Our target was a type II toxin-antitoxin system HigB family toxin from Planctomycetota.

Target sequence: MVVIALKRLRDFWESHPDAETSLRVWYAATEAADWSNFSDVRATFGNASIVGSCVVFNSGGNKYRLVTRIRYQTRTVFVLRVMTHAEYDDQEKWQADCGCHKPAPPKGPRPVKKSPKKKGS

Starting nanobody, numbered sequentially rather than by an antibody scheme: EVQLQASGGGLVQPGGSLRLSCAASGIIFNIRMMSWYRQAPGKQREVVATITSSDLTAYQDSVEGRFTISRDMAKNTVYLQMNSLKPEDTAVYFCNAEVLRRGIEDYWGQGTQVTVSS

Predicted complex (target, then binder):
């Protein structure tokens, strides 16, 4: 797979040095992989999960989350966010920031933060 | 349906610049990500740059620092500013829109040729 971007991983481990080894291992394994579907992803990383349009990986045991967008047709893995467990607990925020939510058409423009009552699908 | 119209390709000398445009129309509110891909003769199509609906950007390593992806939400248009162009940047450039509705849907623009030659 082509991974974009290594820079986002590097920027994260510069502020979280204990993440570097596991993120480098993830990067190398993903770059070497040829995934056609999510089953192939799970064969490489057994704890990978789908959240809406995103694929989430655990890194450093359970310390860190790697949020990605995988394009199987173009063999591309987009690194959207790397975050701590604490940041991952705010699921609405990171899912919205990364565009992982199943979209629902809003009734009208939303000039402020969304409420939890957004319609799905 | 999303329709994509790509433009701005051409012939330039090494070190030159081009700006590609990709205008989106139709049912565009569900676009999650727009990307530029390129395909050189005899090579596979590869990602160049991407921008999300939250303005997260990412670049292929070979173009980092030379190319800039941006968008104009009022015009529903994505741009690729290409600076310091090299002969290896010669390719057909494609814009792509990823739409999340019931599943993942991809829409592709027509290719625009970029040729970098002295």
């Amino acid at each position: 797979m082509v991974v974009i971007a290594l820079k986002r991983l590097r920027d994260f481990w510069e502020s979280h040095p204990d993440a570097e080894t596991s993120l480098r291992v993830w990067y190398a394994a993903t770059e070497a992989a040829d995934w056609s579907n999510f089953s192939d992803v799970r064969a490489t990383f057994g704890n990978a999960s789908i959240v809406g349009s995103c694929v989430v990986f655990n890194s450093g045991g359970n310390k860190y989350r790697l949020v990605t967008r995988i394009r199987y047709q173009t063999r591309t893995v987009f690194v959207l966010r790397v975050m701590t467990h604490a940041e991952y607990d705010d699921q609405e925020k990171w899912q919205a920031d990364c565009g992982c939510h199943k979209p629902a058409p809003p009734k009208g423009p939303r000039p402020v933060k969304k409420s939890p009552k957004k319609k799905g699908s | 349906e999303v329709q994509l119209q790509a433009s701005g390709g051409g012939l330039v000398q090494p070190g030159g610049s081009l700006r590609l445009s990709c205008a989106a129309s139709g049912i565009i509110f569900n676009i999650r990500m727009m990307s530029w891909y390129r395909q050189a003769p005899g090579k596979q199509r590869e990602v160049v740059a991407t921008i999300t609906s939250s303005d997260l950007t990412a670049y292929q390593d070979s173009v980092e620092g030379r190319f800039t992806i941006s968008r104009d939400m009022a015009k529903n248009t994505v741009y690729l500013q290409m600076n310091s162009l090299k002969p290896e940047d010669t390719a057909v450039y494609f814009c792509n829109a990823e739409v999340l509705r019931r599943g993942i849907e991809d829409y592709w623009g027509q290719g625009t040729q970029v040729t970098v030659s002295s």

Every structure and binding outcome here was predicted by computer, and none was measured at the bench.

## Step 1: T50D/L100N

We began with T50D/L100N in the binder: likely a far poorer binder than the starting design, our first incumbent. T50 in CDR2 had rested against target F78, and L100 in CDR3 against target P103. The variant could not be placed reliably. Polar replacements may have suited those nonpolar surfaces badly, but we could not apportion the blame.

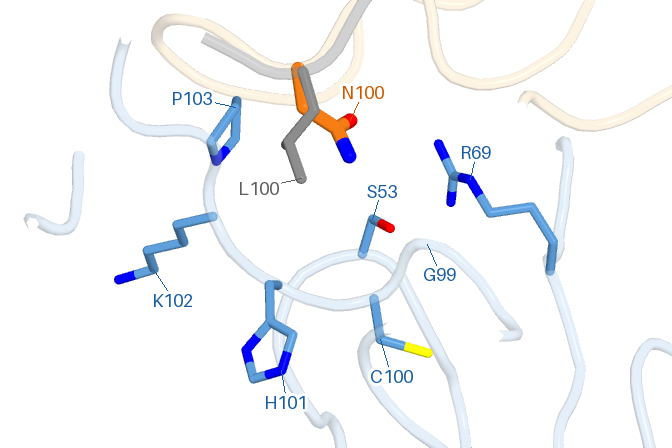
L100N laid onto the earlier pose near target H101, K102 and P103, with the old side chain gray, the new orange and target residues blue. The close-ups each come from a single predicted structure, whose polar contacts are dashed; the discussion ignores those that don't recur across predictions.

## Step 2: N96Q/D106P

With N96Q/D106P, both in CDR3, the modelled complex seemed more loosely bound. N96 had only grazed target R71, while D106 had formed a salt bridge with it. Proline removes that charge and constrains the backbone, though without a dependable pose the cause remained uncertain.

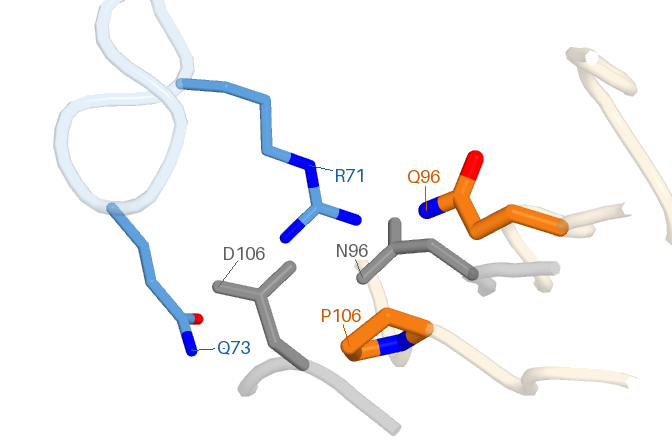
N96Q/D106P beside target R71 and Q73.

## Step 3: F29S/L100K

Introducing F29S/L100K gave no real shift in predicted binding. Neither residue at CDR1 position 29 held a steady contact, and K100 merely brushed target P103, where leucine had packed. That packing was apparently dispensable.

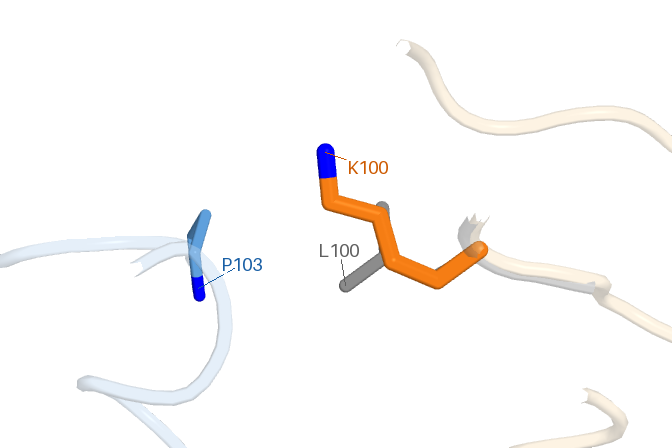
L100K near target P103, with the old binder laid onto the new pose.

## Step 4: M33F/E98D

Against the target, M33F/E98D was predicted to perform on par with the incumbent. In CDR1, F33 lay against target R69 and F78, as methionine had. In CDR3, D98 preserved the salt bridges to target R69 and R71. Binder D106 gained packing on R71 and L100 lost it on P103, but the mutations largely conserved the chemistry.

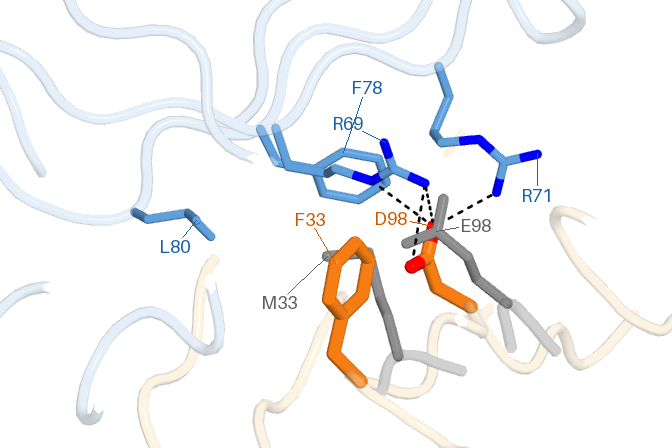
M33F/E98D among target R69, R71, F78 and L80.

## Step 5: R32N/I104L

The predicted affinity of R32N/I104L was higher than the incumbent's, and we carried both mutations forward. CDR1's R32 had hydrogen-bonded to the backbone of target H101, whereas N32 just skimmed G99. In CDR3, L104 lightly touched target S53 as well as R69, which isoleucine had grazed. Those contacts hardly explained the gain, although removing a positive charge near a basic target surface may have helped.

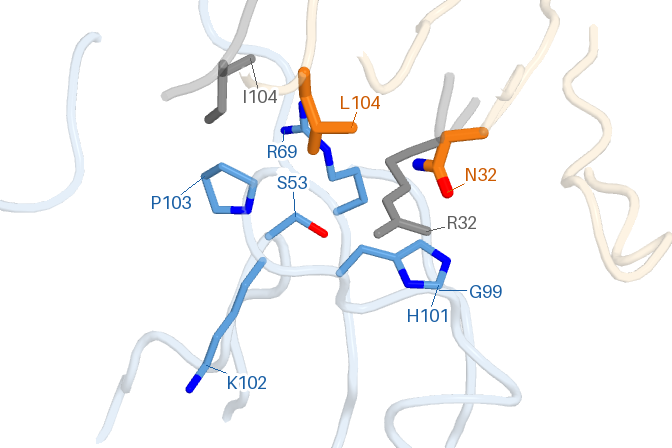
R32N/I104L near target S53, R69, G99 and H101.

## Step 6: Y59L/L100G

Put simply, Y59L/L100G was expected to leave the binder sticking just as before. CDR2 position 59 remained at the fringe of target I4 and A5. Glycine at 100 gave up the contact with target P103, again suggesting that little depended on it.

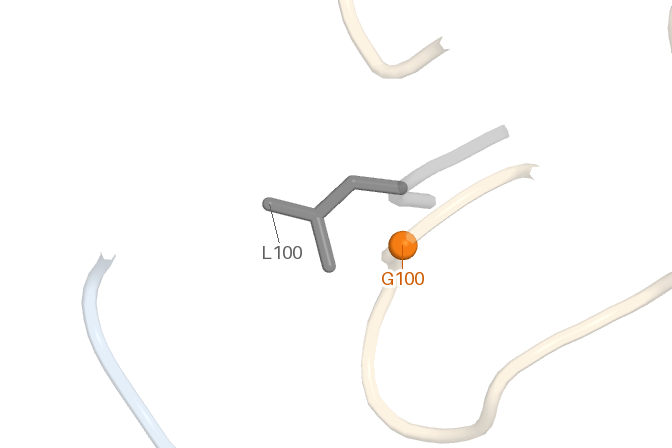
L100G, with the old binder laid onto the new pose and no target residue close enough to draw.

## Step 7: N32Y/Y59W

Next came N32Y/Y59W: likely on par with the incumbent. Both positions had made only glancing contacts. Now Y32 hydrogen-bonded to target S53 and the backbone of G99, W59 lay against target A5 and K7, and binder E64 gained a salt bridge to target R10. A richer set of contacts brought no evident benefit.

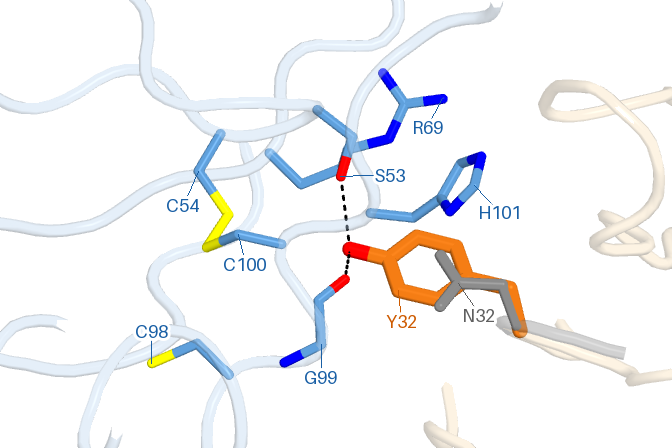
N32Y near target S53, R69 and G99.

## Step 8: E98M/D106E

With E98M/D106E, the computed complex seemed just as tightly bound, though in a different pose. M98 traded a salt bridge with target R69 for packing against R71 and F78. The longer E106 formed a salt bridge with R71, which D106 only grazed in the incumbent. Gains and losses may have cancelled.

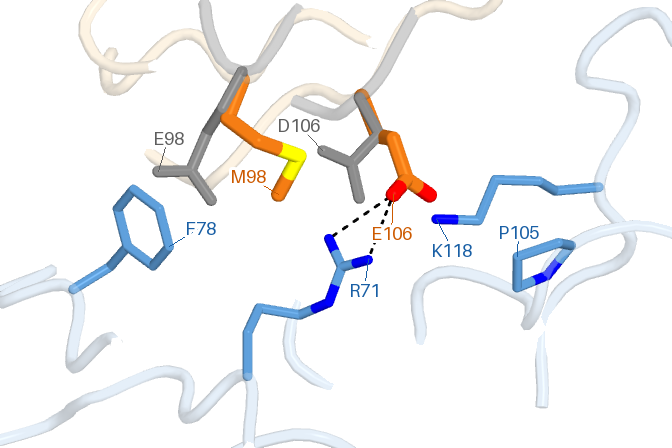
E98M/D106E near target R71 and F78, with the old binder laid onto the new pose.

## Step 9: M33A/L100R

Introducing M33A/L100R brought a steep decline in predicted binding, and no trustworthy pose. M33 had covered target R69 and F78, and L100 had met P103. Since position 100 had tolerated lysine and glycine, the loss of bulk at 33 was the likelier culprit, although arginine could have contributed.

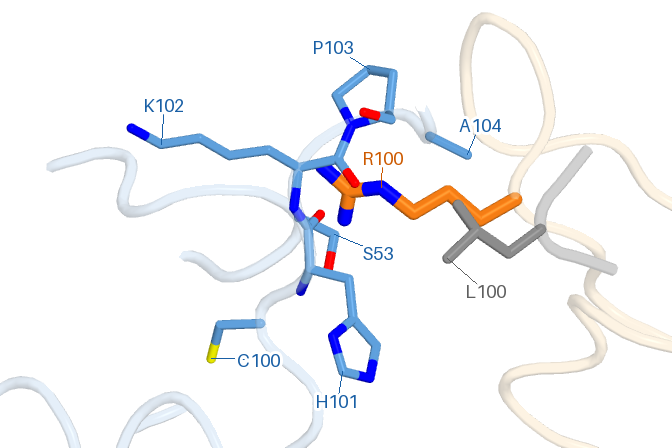
L100R laid onto the earlier pose near target H101, K102 and P103.

## Step 10: N32V/S35R

Against the target, N32V/S35R was predicted to perform far worse than the incumbent. These CDR1 positions had lightly touched target G99 and R71, respectively, and the variant found no convincing placement. An arginine at 35 might have crowded and repelled R71, but its effect was not isolated.

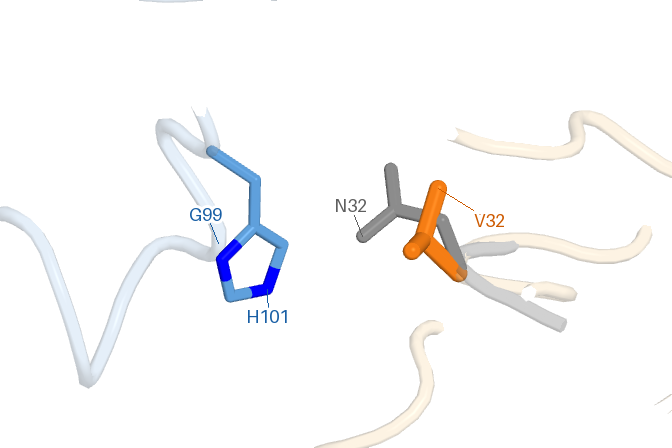
N32V laid onto the earlier pose near target G99 and H101.

## Step 11: L104F/D106E

The modelled affinity of L104F/D106E was about the same as the incumbent's. F104 settled against target S53 and P103, where leucine had skimmed S53 and R69. E106 again bridged to target R71, and binder N32 gained a hydrogen bond to target H101. The contacts did not tell us why nothing improved.

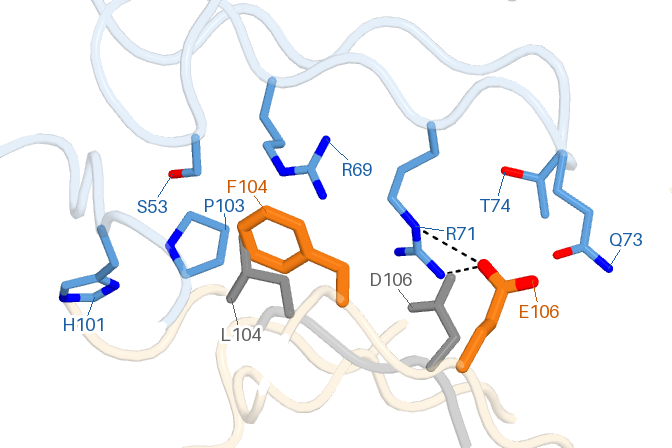
L104F/D106E near target S53, R69, R71 and P103.

## Step 12: T52M/G103M

T52M/G103M, by prediction, left the binder holding on much as before. In CDR2, M52 turned a faint contact with target L80 into hydrophobic packing. In CDR3, M103 lost glycine's slight contact with target P103. Neither change seemed to count for much.

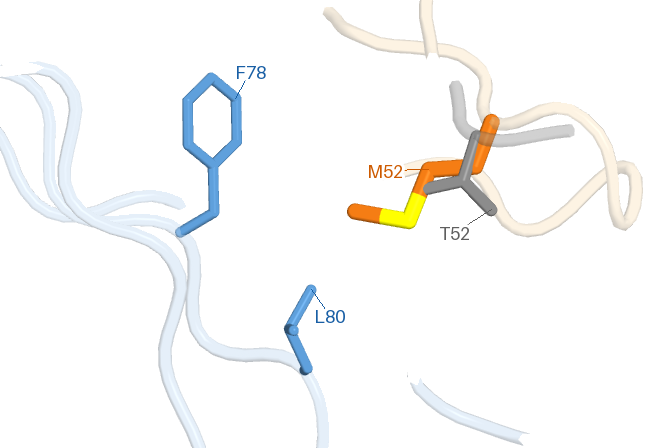
T52M beside target F78 and L80.

## Step 13: T52Q/D106F

Then came T52Q/D106F: likely a match for the incumbent. Q52 brushed target R8 and D97 as well as L80, while F106 lay against R71, which aspartate had grazed. The pose shifted, adding packing on target R69, R75 and G99 but costing contacts with V2, R10 and D97. Position 106 apparently did not require a negative charge.

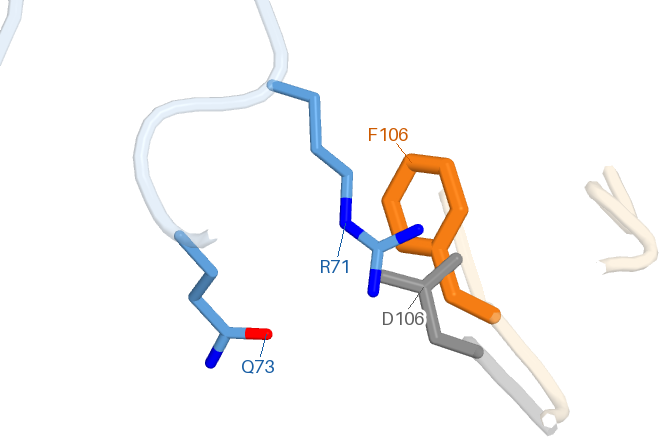
D106F beside target R71 and Q73.

## Step 14: A58L/E98S

With A58L/E98S, the modelled complex seemed more tightly bound, and this became the incumbent. CDR2's A58 had packed only against target I4; leucine also reached R8, F78 and V79. S98 exchanged the salt bridge to target R69 for a hydrogen bond to R71.

The pose shifted too. Binder N32 gained hydrogen bonds to target R69 and the G99 backbone, and framework Y37 to R71, while contacts with target V2, R10 and the binder T57 hydrogen bond to R8 were lost. Better filling of a largely hydrophobic patch was a plausible explanation, but either mutation could have driven the gain.

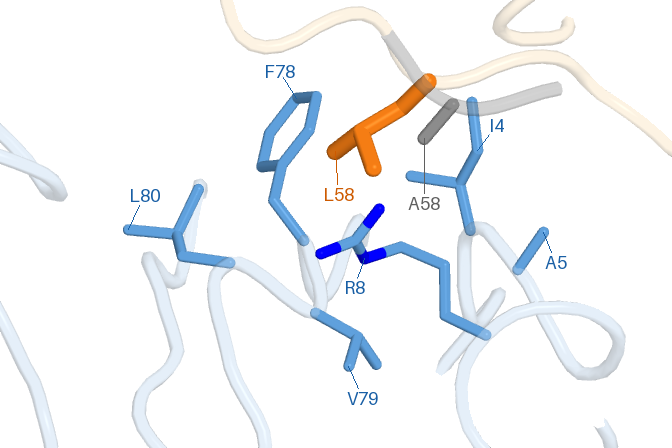
A58L among target I4, R8, F78 and V79.

## Step 15: L56V/L104K

Introducing L56V/L104K produced a decline in predicted binding. In CDR2, the shorter V56 merely grazed target L80, where leucine had packed. K104 lost leucine's contacts with target S53 and R69, perhaps repelled by the arginine. Binder Y37 and N96 also lost hydrogen bonds, and new contacts from M33, S54 and T57 apparently did not compensate.

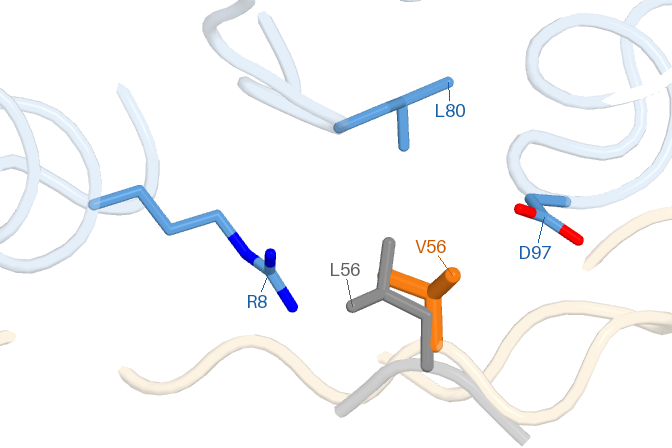
L56V near target R8, L80 and D97.

## Step 16: L56I/L58N

Against the target, L56I/L58N was predicted to outperform the incumbent, and we kept both mutations. I56 retained the packing on target L80 and added C98. N58 gave up some of leucine's packing but stayed against target I4, hydrogen-bonding to R8 and to the backbones of I4 and V79. An amide can both donate and accept hydrogen bonds, which may have suited those backbone groups.

Binder T57 regained its backbone hydrogen bond to target R8 and L104 reached R71, while Y37 and N96 lost hydrogen bonds. Again, the two mutations were not separated.

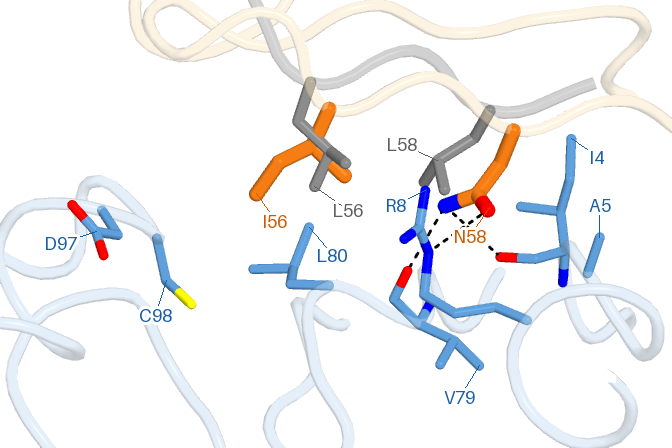
L56I/L58N among target I4, R8, V79, L80 and C98.

## Step 17: N32E/S54F

The computed affinity of N32E/S54F was lower than the incumbent's. Despite its complementary charge, E32 lost asparagine's hydrogen bond to target R69, along with the one to the G99 backbone. In CDR2, F54 replaced serine's hydrogen bond to the target D97 backbone with packing on A96 and D97. Losing these polar contacts may have outweighed the added surface.

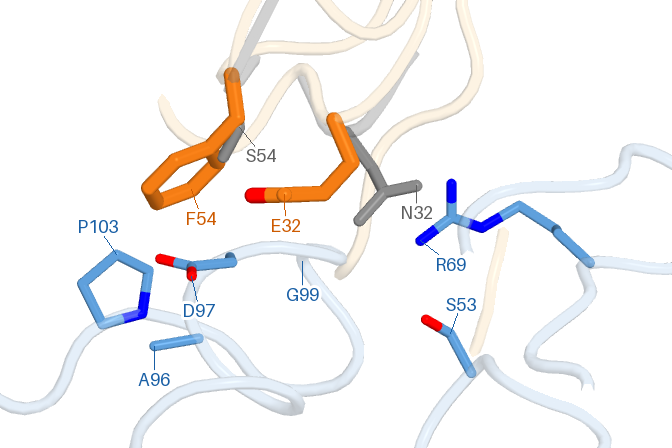
N32E/S54F near target R69, A96, D97 and G99.

## Step 18: S35V/L104Y

Put simply, S35V/L104Y was expected to make the binder stick far less tightly. V35 lost serine's slight contact with target F78. Y104 kept leucine's packing on target S53, R69 and R71, and added hydrogen bonds to R69 and the S53 backbone. But the pose shifted, binder Y37 and W108 lost their contacts with target T74, and L100 lost H101. Local gains may have come at the expense of the wider fit.

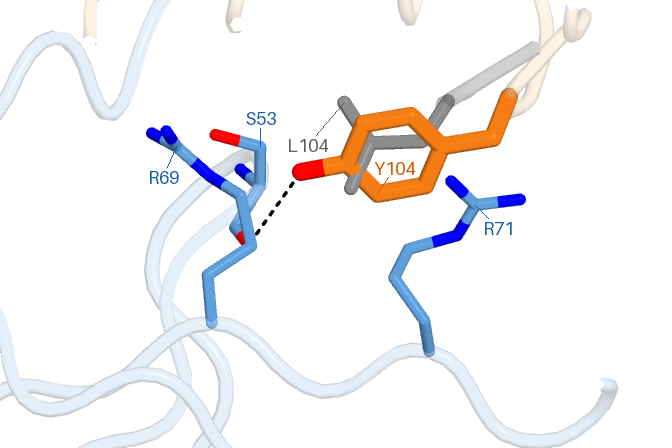
L104Y beside target S53, R69 and R71.

## What the predictions favored

The best design came from step 16 and carried R32N/L56I/A58N/E98S/I104L relative to the start. It was predicted to bind far better, with a confidently modelled interface.

Final sequence: EVQLQASGGGLVQPGGSLRLSCAASGIIFNINMMSWYRQAPGKQREVVATITSSDITNYQDSVEGRFTISRDMAKNTVYLQMNSLKPEDTAVYFCNASVLRRGLEDYWGQGTQVTVSS

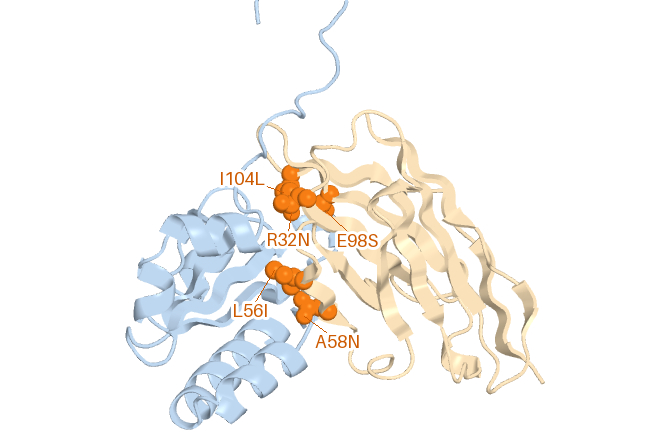
The final complex, with the target pale blue, the binder pale orange and side chains differing from the start as orange spheres.

The predictions favored covering the target's strand surface with nonpolar side chains while satisfying nearby backbone groups with small polar ones. Binder M33 and T50 covered target F78, V47 met I4 and T76, I56 met L80 and C98, and L104 lay against S53, R69 and R71. Among the polar contacts, binder N58 bonded to target I4, V79 and R8, N32 to R69 and G99, and S54 to D97. Framework Y37 and W108 held target T74. Binder D106 paired with target R71, although neither that acid nor one at 98 seemed essential.

Extra bulk at binder positions 52 and 59 brought no predicted gain, and 100 appeared fairly tolerant. Because mutations came in pairs, the cautions remained inferences. The predictions favored keeping serine at 35 and 54, a sizeable hydrophobic residue at 33, and leucine or isoleucine at 56, while avoiding aspartate at 50, valine or glutamate at 32, lysine or tyrosine at 104, and proline at 106.